Interviewer: The target is the PUA domain of ribosomal RNA large subunit methyltransferase I from Pseudoalteromonas translucida. The site takes in its N-terminal strand and a lysine-rich stretch.

Target: TSAVYLQAGRDKSLKRKHPWLFSKAIKKIKGKPGLGDTVTIHDSEGKFLATAAYSPHSQIRARVWSFDEKEVIDQHFF

Starting antibody Fv: VH: QVQLQESGPGLVKPSETLSLTCTVSGFSDDDYDGHWVRQAPGKGLEWLGVIYSNGSTDYNTPFTSRLTISVDTSKNQFSLKLSSVTAADTAVYYCARSKYSPIAHWGQGTLVTVSS VL: EIVLTQSPDFQSVTPKEKVTITCRASQSVDSFLHWYQQKPDQSPKLLIKHVKTLQSGIPSRFSGSGSGTDFTLTINSLEAEDAATYYCQQDLTNLETFGQGTKLEIK

Predicted structure:
């Protein structure tokens, strides 16, 4: 699963449980995710924030489907 | 607990291909990225490349023409092939894994000597 | 390529003293700077991730600080088992790099 890391201070929307991550909030993408791939979203210190569906050509770069780190494990098995 | 173990020939002739396999055992259900890192005798760590869980790769710039990293998910293995080796490729080769960032688990390393 | 330059290359130190190792990046790595310890004939071991996050099982005498281009690993009261080579590593870019290493020996 590819990982997306946010710029410092750009995690406020996800901490308020808003489901969209915009491209300009991203500092680094580890891996090469394609359209619809699952990604994990992390703050600038590497702390898990959310799991999302990735859209490489949209300003809404990721759409969150879980804020629970345990659901990443469950999806991995499917 | 997850363990990584390198395997492959310890001696490779110049101009031939160095081939190593990393076997992951004590399996966790966690996703991971597989890395190769080497260390020439008495020298520092040199990152060679990574294969991501979706099968894509990134290689260190000097190795882009010679290095291939691949994965065999049915065997819980990922592999390194380095073509056209010279004595400069003599090193201890480590496989390692990361989940997200950074590299956190390392194999014990295997010495590969390039010599006629 | 982001070059990481450590200082010093080598240091001989007395037990119980404070040790400081620096890592300077050729361009900002933000917080994607990590520290590893490698004892003789062993694999590297992750000590600290993302500048300051101490890994489970690592003694509290180890700490990290810094941001951007200048980073420090500190051992507040050196123990004999800390004799090792220490490496910084960045993974901000997809071309990951290590510093050249700092070897600590016990006097």
């Amino acid at each position: 699963t590819s990982a997306v890391y946010l710029q410092a201070g750009r995690d406020k929307s996800l901490k308020r449980k808003h489901p969209w991550l915009f491209s300009k909030a991203i500092k680094k993408i580890k891996g090469k995710p394609g359209l619809g791939d699952t990604v994990t979203i992390h703050d600038s210190e590497g702390k898990f924030l959310a799991t999302a569906a990735y859209s490489p050509h949209s300003q809404i770069r990721a759409r969150v489907w879980s804020f629970d780190e345990k659901e990443v494990i469950d999806q991995h098995f499917f | 607990q997850v363990q990584l173990q390198e395997s492959g020939p310890g001696l490779v002739k110049p101009s031939e291909t160095l081939s190593l396999t990393c076997t992951v055992s004590g399996f966790s259900d966690d996703d991971y990225d597989g890395h190769w890192v080497r260390q020439a005798p008495g020298k520092g760590l040199e990152w060679l490349g990574v294969i991501y869980s979706n099968g894509s790769t990134d290689y260190n710039t000097p190795f882009t023409s010679r290095l291939t990293i691949s994965v065999d998910t049915s065997k819980n293995q990922f592999s390194l092939k380095l073509s056209s080796v010279t004595a400069a490729d003599t090193a201890v080769y480590y496989c390692a894994r990361s989940k997200y960032s950074p590299i956190a688990h390392w194999g014990q390393g295997t010495l590969v000597t390039v010599s006629s | 390529e982001i070059v990481l330059t450590q200082s010093p290359d080598f240091q001989s130190v007395t037990p119980k003293e404070k040790v400081t190792i620096t890592c300077r990046a050729s361009q900002s790595v933000d917080s994607f700077l990590h520290w590893y310890q490698q004892k003789p004939d062993q694999s590297p071991k992750l000590l600290i991730k993302h500048v300051k996050t101490l890994q489970s099982g690592i003694p509290s005498r180890f700490s990290g600080s810094g941001s951007g281009t200048d980073f420090t690993l500190t051992i507040n009261s050196l123990e004999a088992e800390d004799a090792a080579t220490y490496y910084c590593q960045q993974d901000l870019t997809n071309l990951e790099t290590f510093g050249q290493g700092t070897k600590l020996e016990i006097k």

Designer: Structures and outcomes here are all computed predictions, not measurements. H: and L: mark the antibody's heavy and light chains, unprefixed residues are the target's, and numbering is sequential along each chain. The parent is the best design so far.

Interviewer: In CDR-L3, L:L92 rests against K27 and K28, its backbone hydrogen-bonding to K28. Does L:L92D retain, exceed or fall short of the parent's binding?

Designer: It is predicted to fall short. No reliable pose emerges to explain why, but nearby lysines evidently don't guarantee that an acid helps.

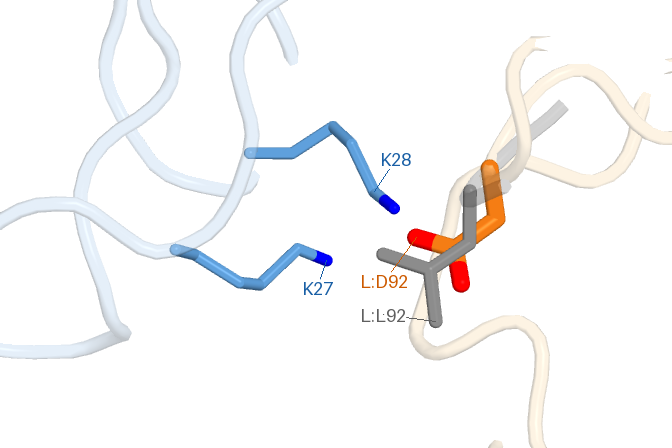
L:L92D beside K27 and K28, with the old side chain gray, the new orange and target residues blue. Here and below, any dashes link polar atoms that lie close in one sampled model; the text counts only contacts that most of the models share.

Interviewer: Neighboring L:T93 only grazes K28. Should I expect L:T93E to leave binding intact?

Designer: Expect a slight improvement, making this the parent. Glutamate also just grazes K28, so longer-range attraction to the lysines may be responsible.

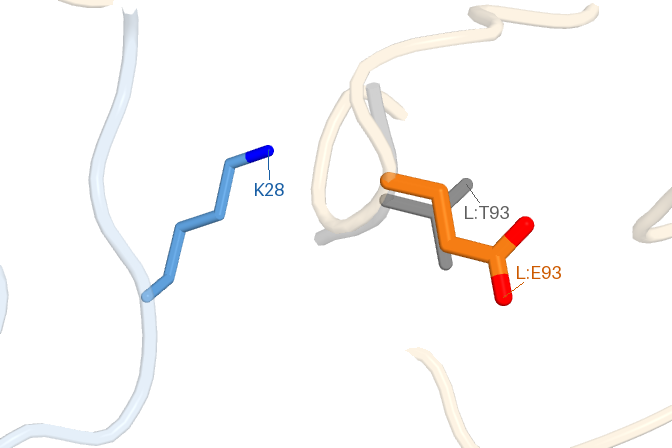
L:T93E beside K28.

Interviewer: In CDR-H2, H:S56 lies against K32. Would H:S56E be an upgrade?

Designer: More of a wash, by prediction, so the parent stays. Glutamate touches K32 without forming a salt bridge, and new contacts with F77 and F78 elsewhere bring no evident benefit.

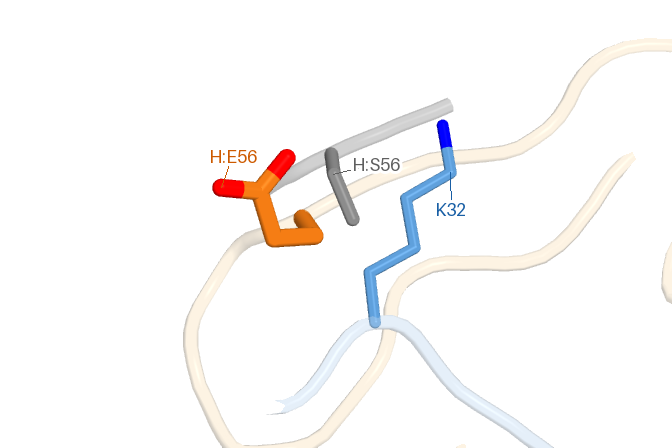
H:S56E beside K32.

Interviewer: In the same loop, H:N54 hydrogen-bonds to K32's backbone. Is H:N54H bad news?

Designer: Yes, predicted binding suffers. There is no trustworthy pose, but the bulkier ring may fail to reproduce asparagine's hydrogen bond.

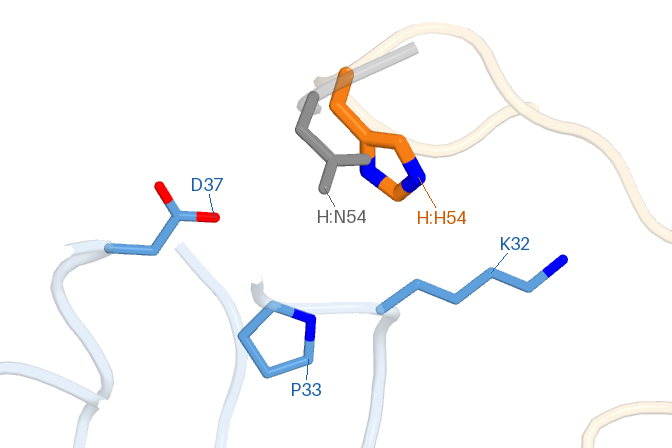
H:N54H with K32, P33 and D37.

Interviewer: Back to H:S56, against K32. Would H:S56W bind better or worse than the parent?

Designer: Far worse, in the prediction, with no dependable pose. Since serine and flexible glutamate both fit, the rigid indole is probably too large.

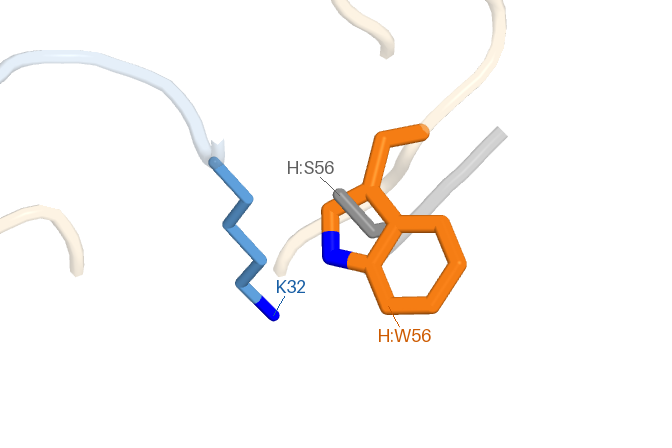
H:S56W beside K32.

Interviewer: How would L:L92S, replacing the leucine against K27 and K28, change engagement?

Designer: Modelled engagement is about unchanged, and leucine stays. Serine loses the packing but keeps the backbone bond to K28, while H:D31 trades T1 for H76. Leucine's bulk seems dispensable, suggesting that aspartate brought a problem of its own.

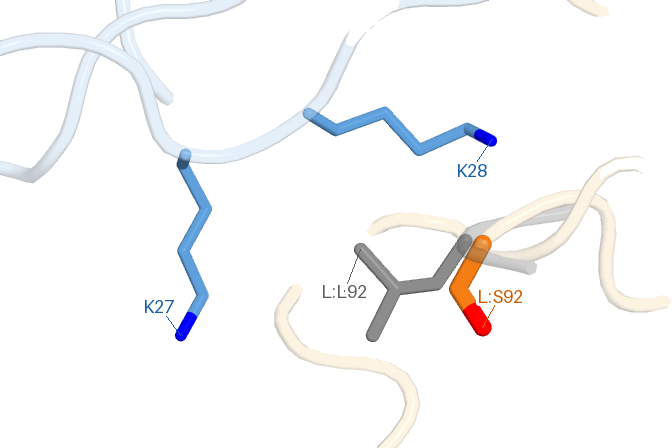
L:L92S with K27 and K28.

Interviewer: In CDR-L1, L:S31 hydrogen-bonds to S44's backbone. Does L:S31K match, exceed or fall short of the parent?

Designer: Its predicted binding falls short. The pose is uncertain, though a long, charged lysine may be unable to replace that short-range bond.

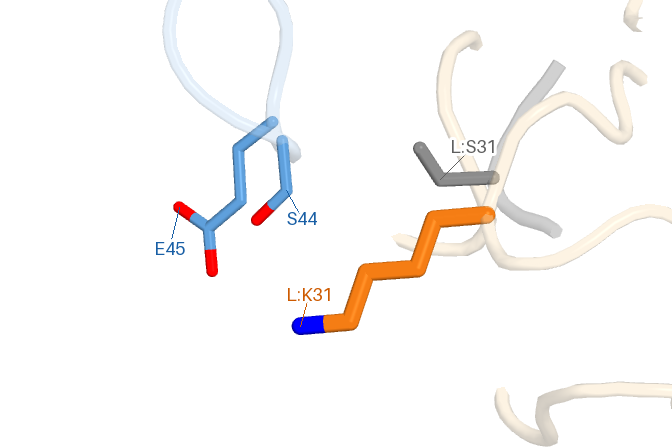
L:S31K with S44 and E45.

Interviewer: In the parent's CDR-H3, H:S101 just brushes Y5. Should H:S101P leave binding intact, or change it?

Designer: Predicted binding changes greatly for the better, and this becomes the parent. Proline sits against A3. Elsewhere, H:N54 gains a hydrogen bond to D37, and H:D33 takes over bonding to T1 from H:D31 and H:S53. The ring probably holds the loop in a favorable shape.

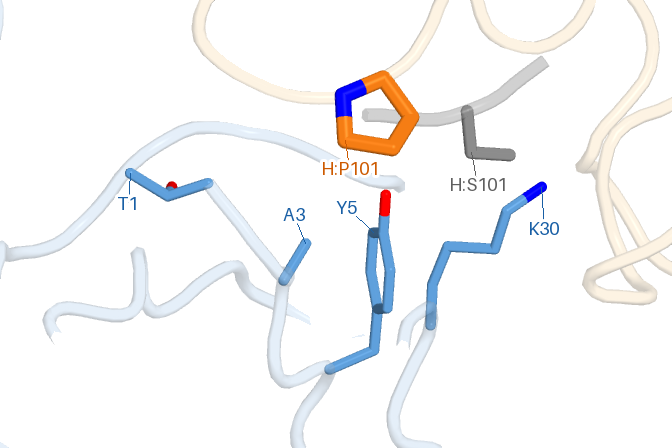
H:S101P with T1, A3, Y5 and K30.

Interviewer: In CDR-H1, H:D31 still touches T1. Suppose someone swaps in H:D31A. An upgrade?

Designer: Yes, a predicted upgrade, and it is carried forward. Alanine scarcely reaches T1 and V72, while L:H50 gains contact with Y5. Perhaps an aspartate that has lost its hydrogen bonds costs more to desolvate than it returns.

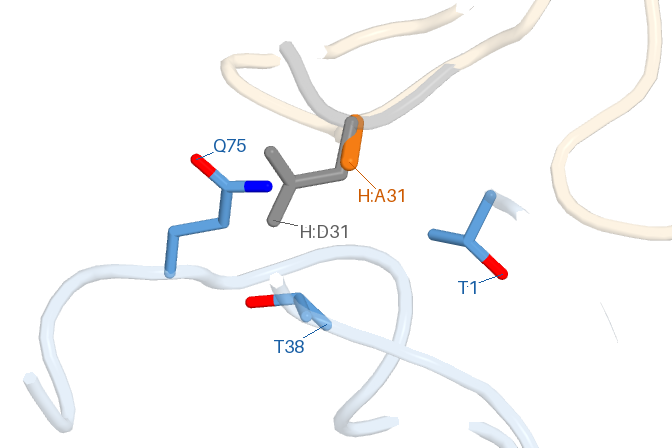
H:D31A with T1, T38 and Q75.

Interviewer: In CDR-L2, L:H50 now meets Y5, E45 and G46. Is L:H50Q bad news?

Designer: No, the prediction is neutral, so histidine remains. Glutamine keeps E45 and G46 but loses Y5. New bonds from H:S53 to D74 and H76 may compensate.

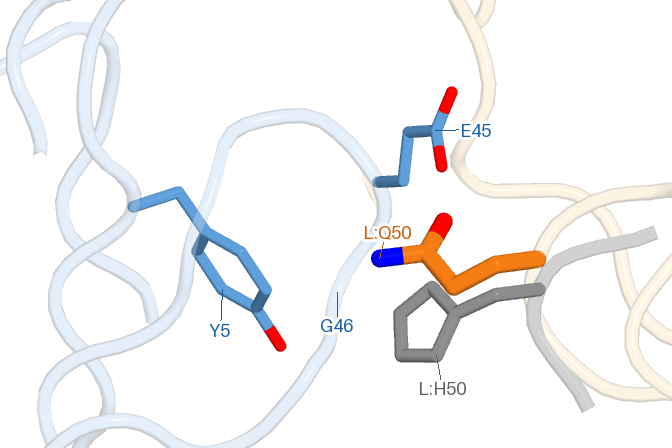
L:H50Q with Y5, E45 and G46.

Interviewer: H:D30, in CDR-H1, skims V72. Would H:D30S bind better or worse?

Designer: Neither, as modelled, and the parent stands. Serine skims V72 and F78, and other heavy-chain residues reach F77 and F78. This side chain seems too peripheral to matter much.

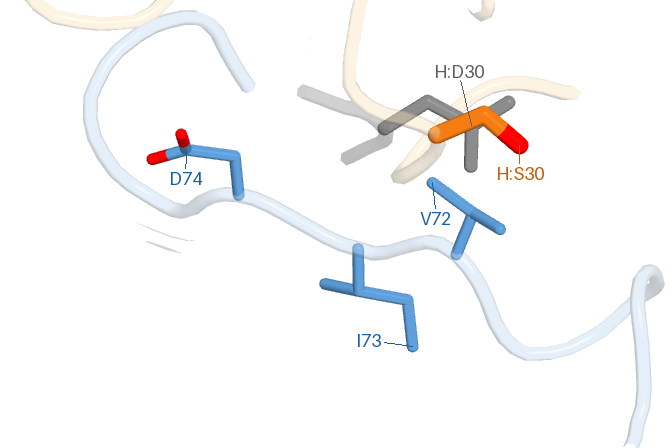
H:D30S with V72, I73 and D74.

Interviewer: In CDR-L1, L:F32 leans on Y5. How would L:F32Q change engagement?

Designer: Computed engagement stays about level, so it isn't adopted. Glutamine still touches Y5 and adds a hydrogen bond to it, perhaps making up for the lost ring.

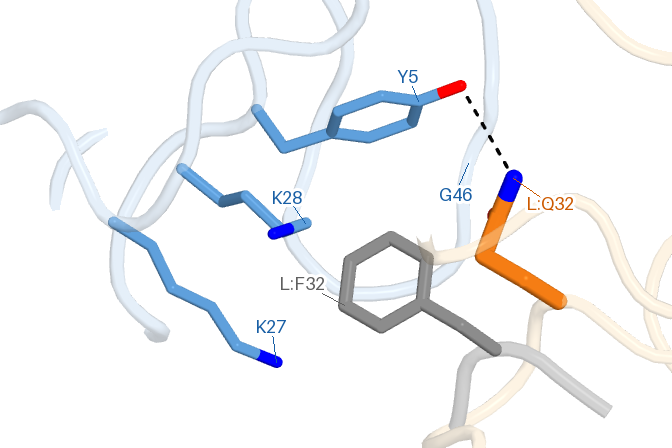
L:F32Q with Y5, K27, K28 and G46.

Interviewer: H:D33, in CDR-H1, sits against T1. Does H:D33H retain, exceed or fall short of the parent's binding?

Designer: It is predicted to fall far short, although histidine bonds to the backbones of T1 and S2. Contacts with K32, E69 and V72 are lost elsewhere, and H:D29 approaches the like-charged D74. Accommodating the ring may disturb the wider interface.

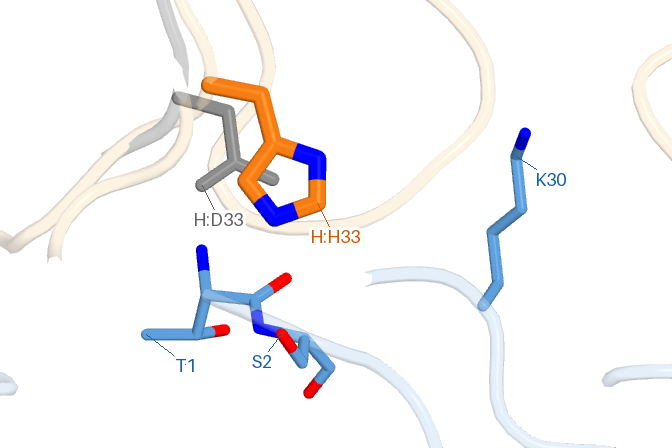
H:D33H with T1, S2 and K30.

Interviewer: H:P101 nestles against A3 and K30. Should I expect H:P101V to leave binding intact?

Designer: Expect it to become much worse. Valine's backbone bonds to Y5, but the pose shifts, losing contacts with T1, K32 and D37. As serine also trails proline, the backbone constraint probably matters more than hydrophobicity.

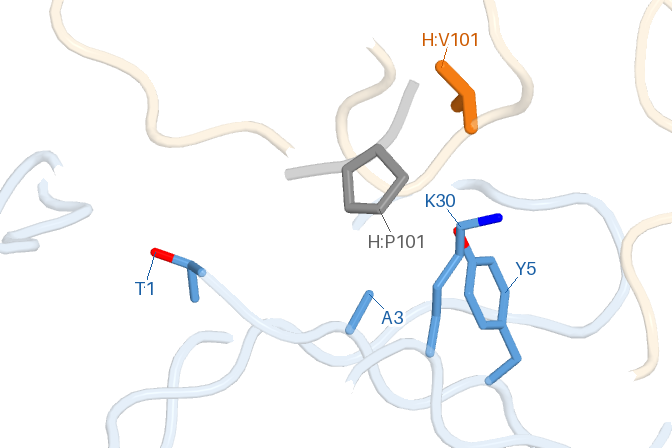
H:P101V with T1, A3, Y5 and K30.

Interviewer: Returning to L:F32, against Y5, would L:F32D be an upgrade?

Designer: No, a slight predicted downgrade. Aspartate leaves Y5 for salt bridges with K27 and K28, and the shifted pose loses heavy-chain contacts with T1 and K32. Staying with Y5, as phenylalanine and glutamine do, seems preferable.

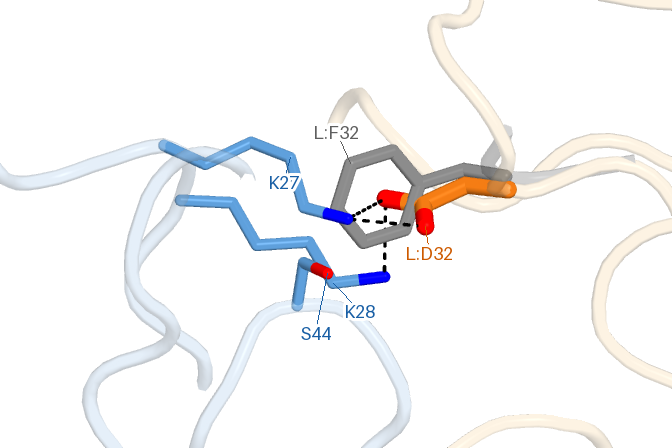
L:F32D with K27, K28 and S44, the old binder laid onto the new pose.

Interviewer: In CDR-L3, L:N94 touches G31 and hydrogen-bonds to its backbone. Is L:N94Q bad news?

Designer: No, predicted binding is about the same, and asparagine stays. Glutamine bonds to the backbones of I29 and G31, so either amide appears to serve.

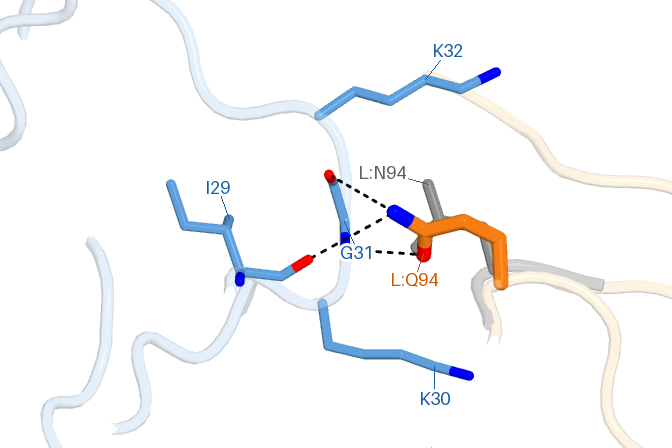
L:N94Q with I29, K30, G31 and K32.

Interviewer: Which design comes out best?

Designer: The one carrying L:T93E + H:S101P + H:D31A. It is predicted to bind far better than the start, with moderate confidence in its interface.

Final Fv: VH: QVQLQESGPGLVKPSETLSLTCTVSGFSDDAYDGHWVRQAPGKGLEWLGVIYSNGSTDYNTPFTSRLTISVDTSKNQFSLKLSSVTAADTAVYYCARSKYPPIAHWGQGTLVTVSS VL: EIVLTQSPDFQSVTPKEKVTITCRASQSVDSFLHWYQQKPDQSPKLLIKHVKTLQSGIPSRFSGSGSGTDFTLTINSLEAEDAATYYCQQDLENLETFGQGTKLEIK

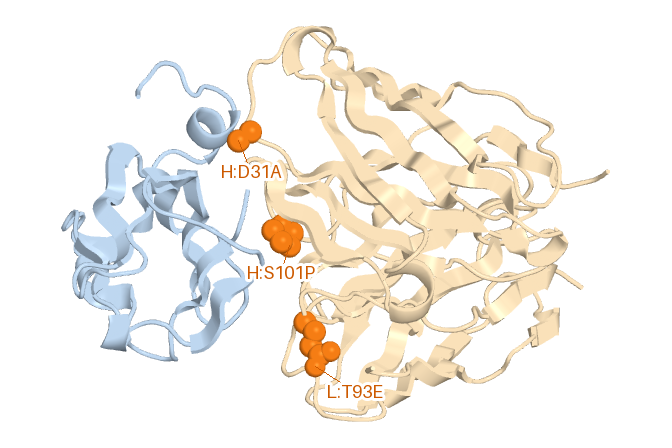
The final complex, target pale blue and binder pale orange, with side chains that differ from the start as orange spheres.

Interviewer: What does this target want from a binder?

Designer: The predictions favor, above all, H:P101 against A3 and K30. They also favor a small, neutral H:A31, aspartate at H:33 beside T1, the H:N54 amide bonding to K32 and D37, and, slightly, an acid at L:93. Phenylalanine or glutamine at L:32 can meet Y5.

In the model, L:D30, L:E96 and H:D58 pair with K27, K30 and K32 respectively, while the aromatic H:Y100 covers T40, H42, F48 and E69, though no round tests those positions.

The predictions disfavor tryptophan at H:56, histidine at H:33 or H:54, valine at H:101 and lysine at L:31. Despite the nearby lysines, they also disfavor aspartate at L:92 and, mildly, at L:32.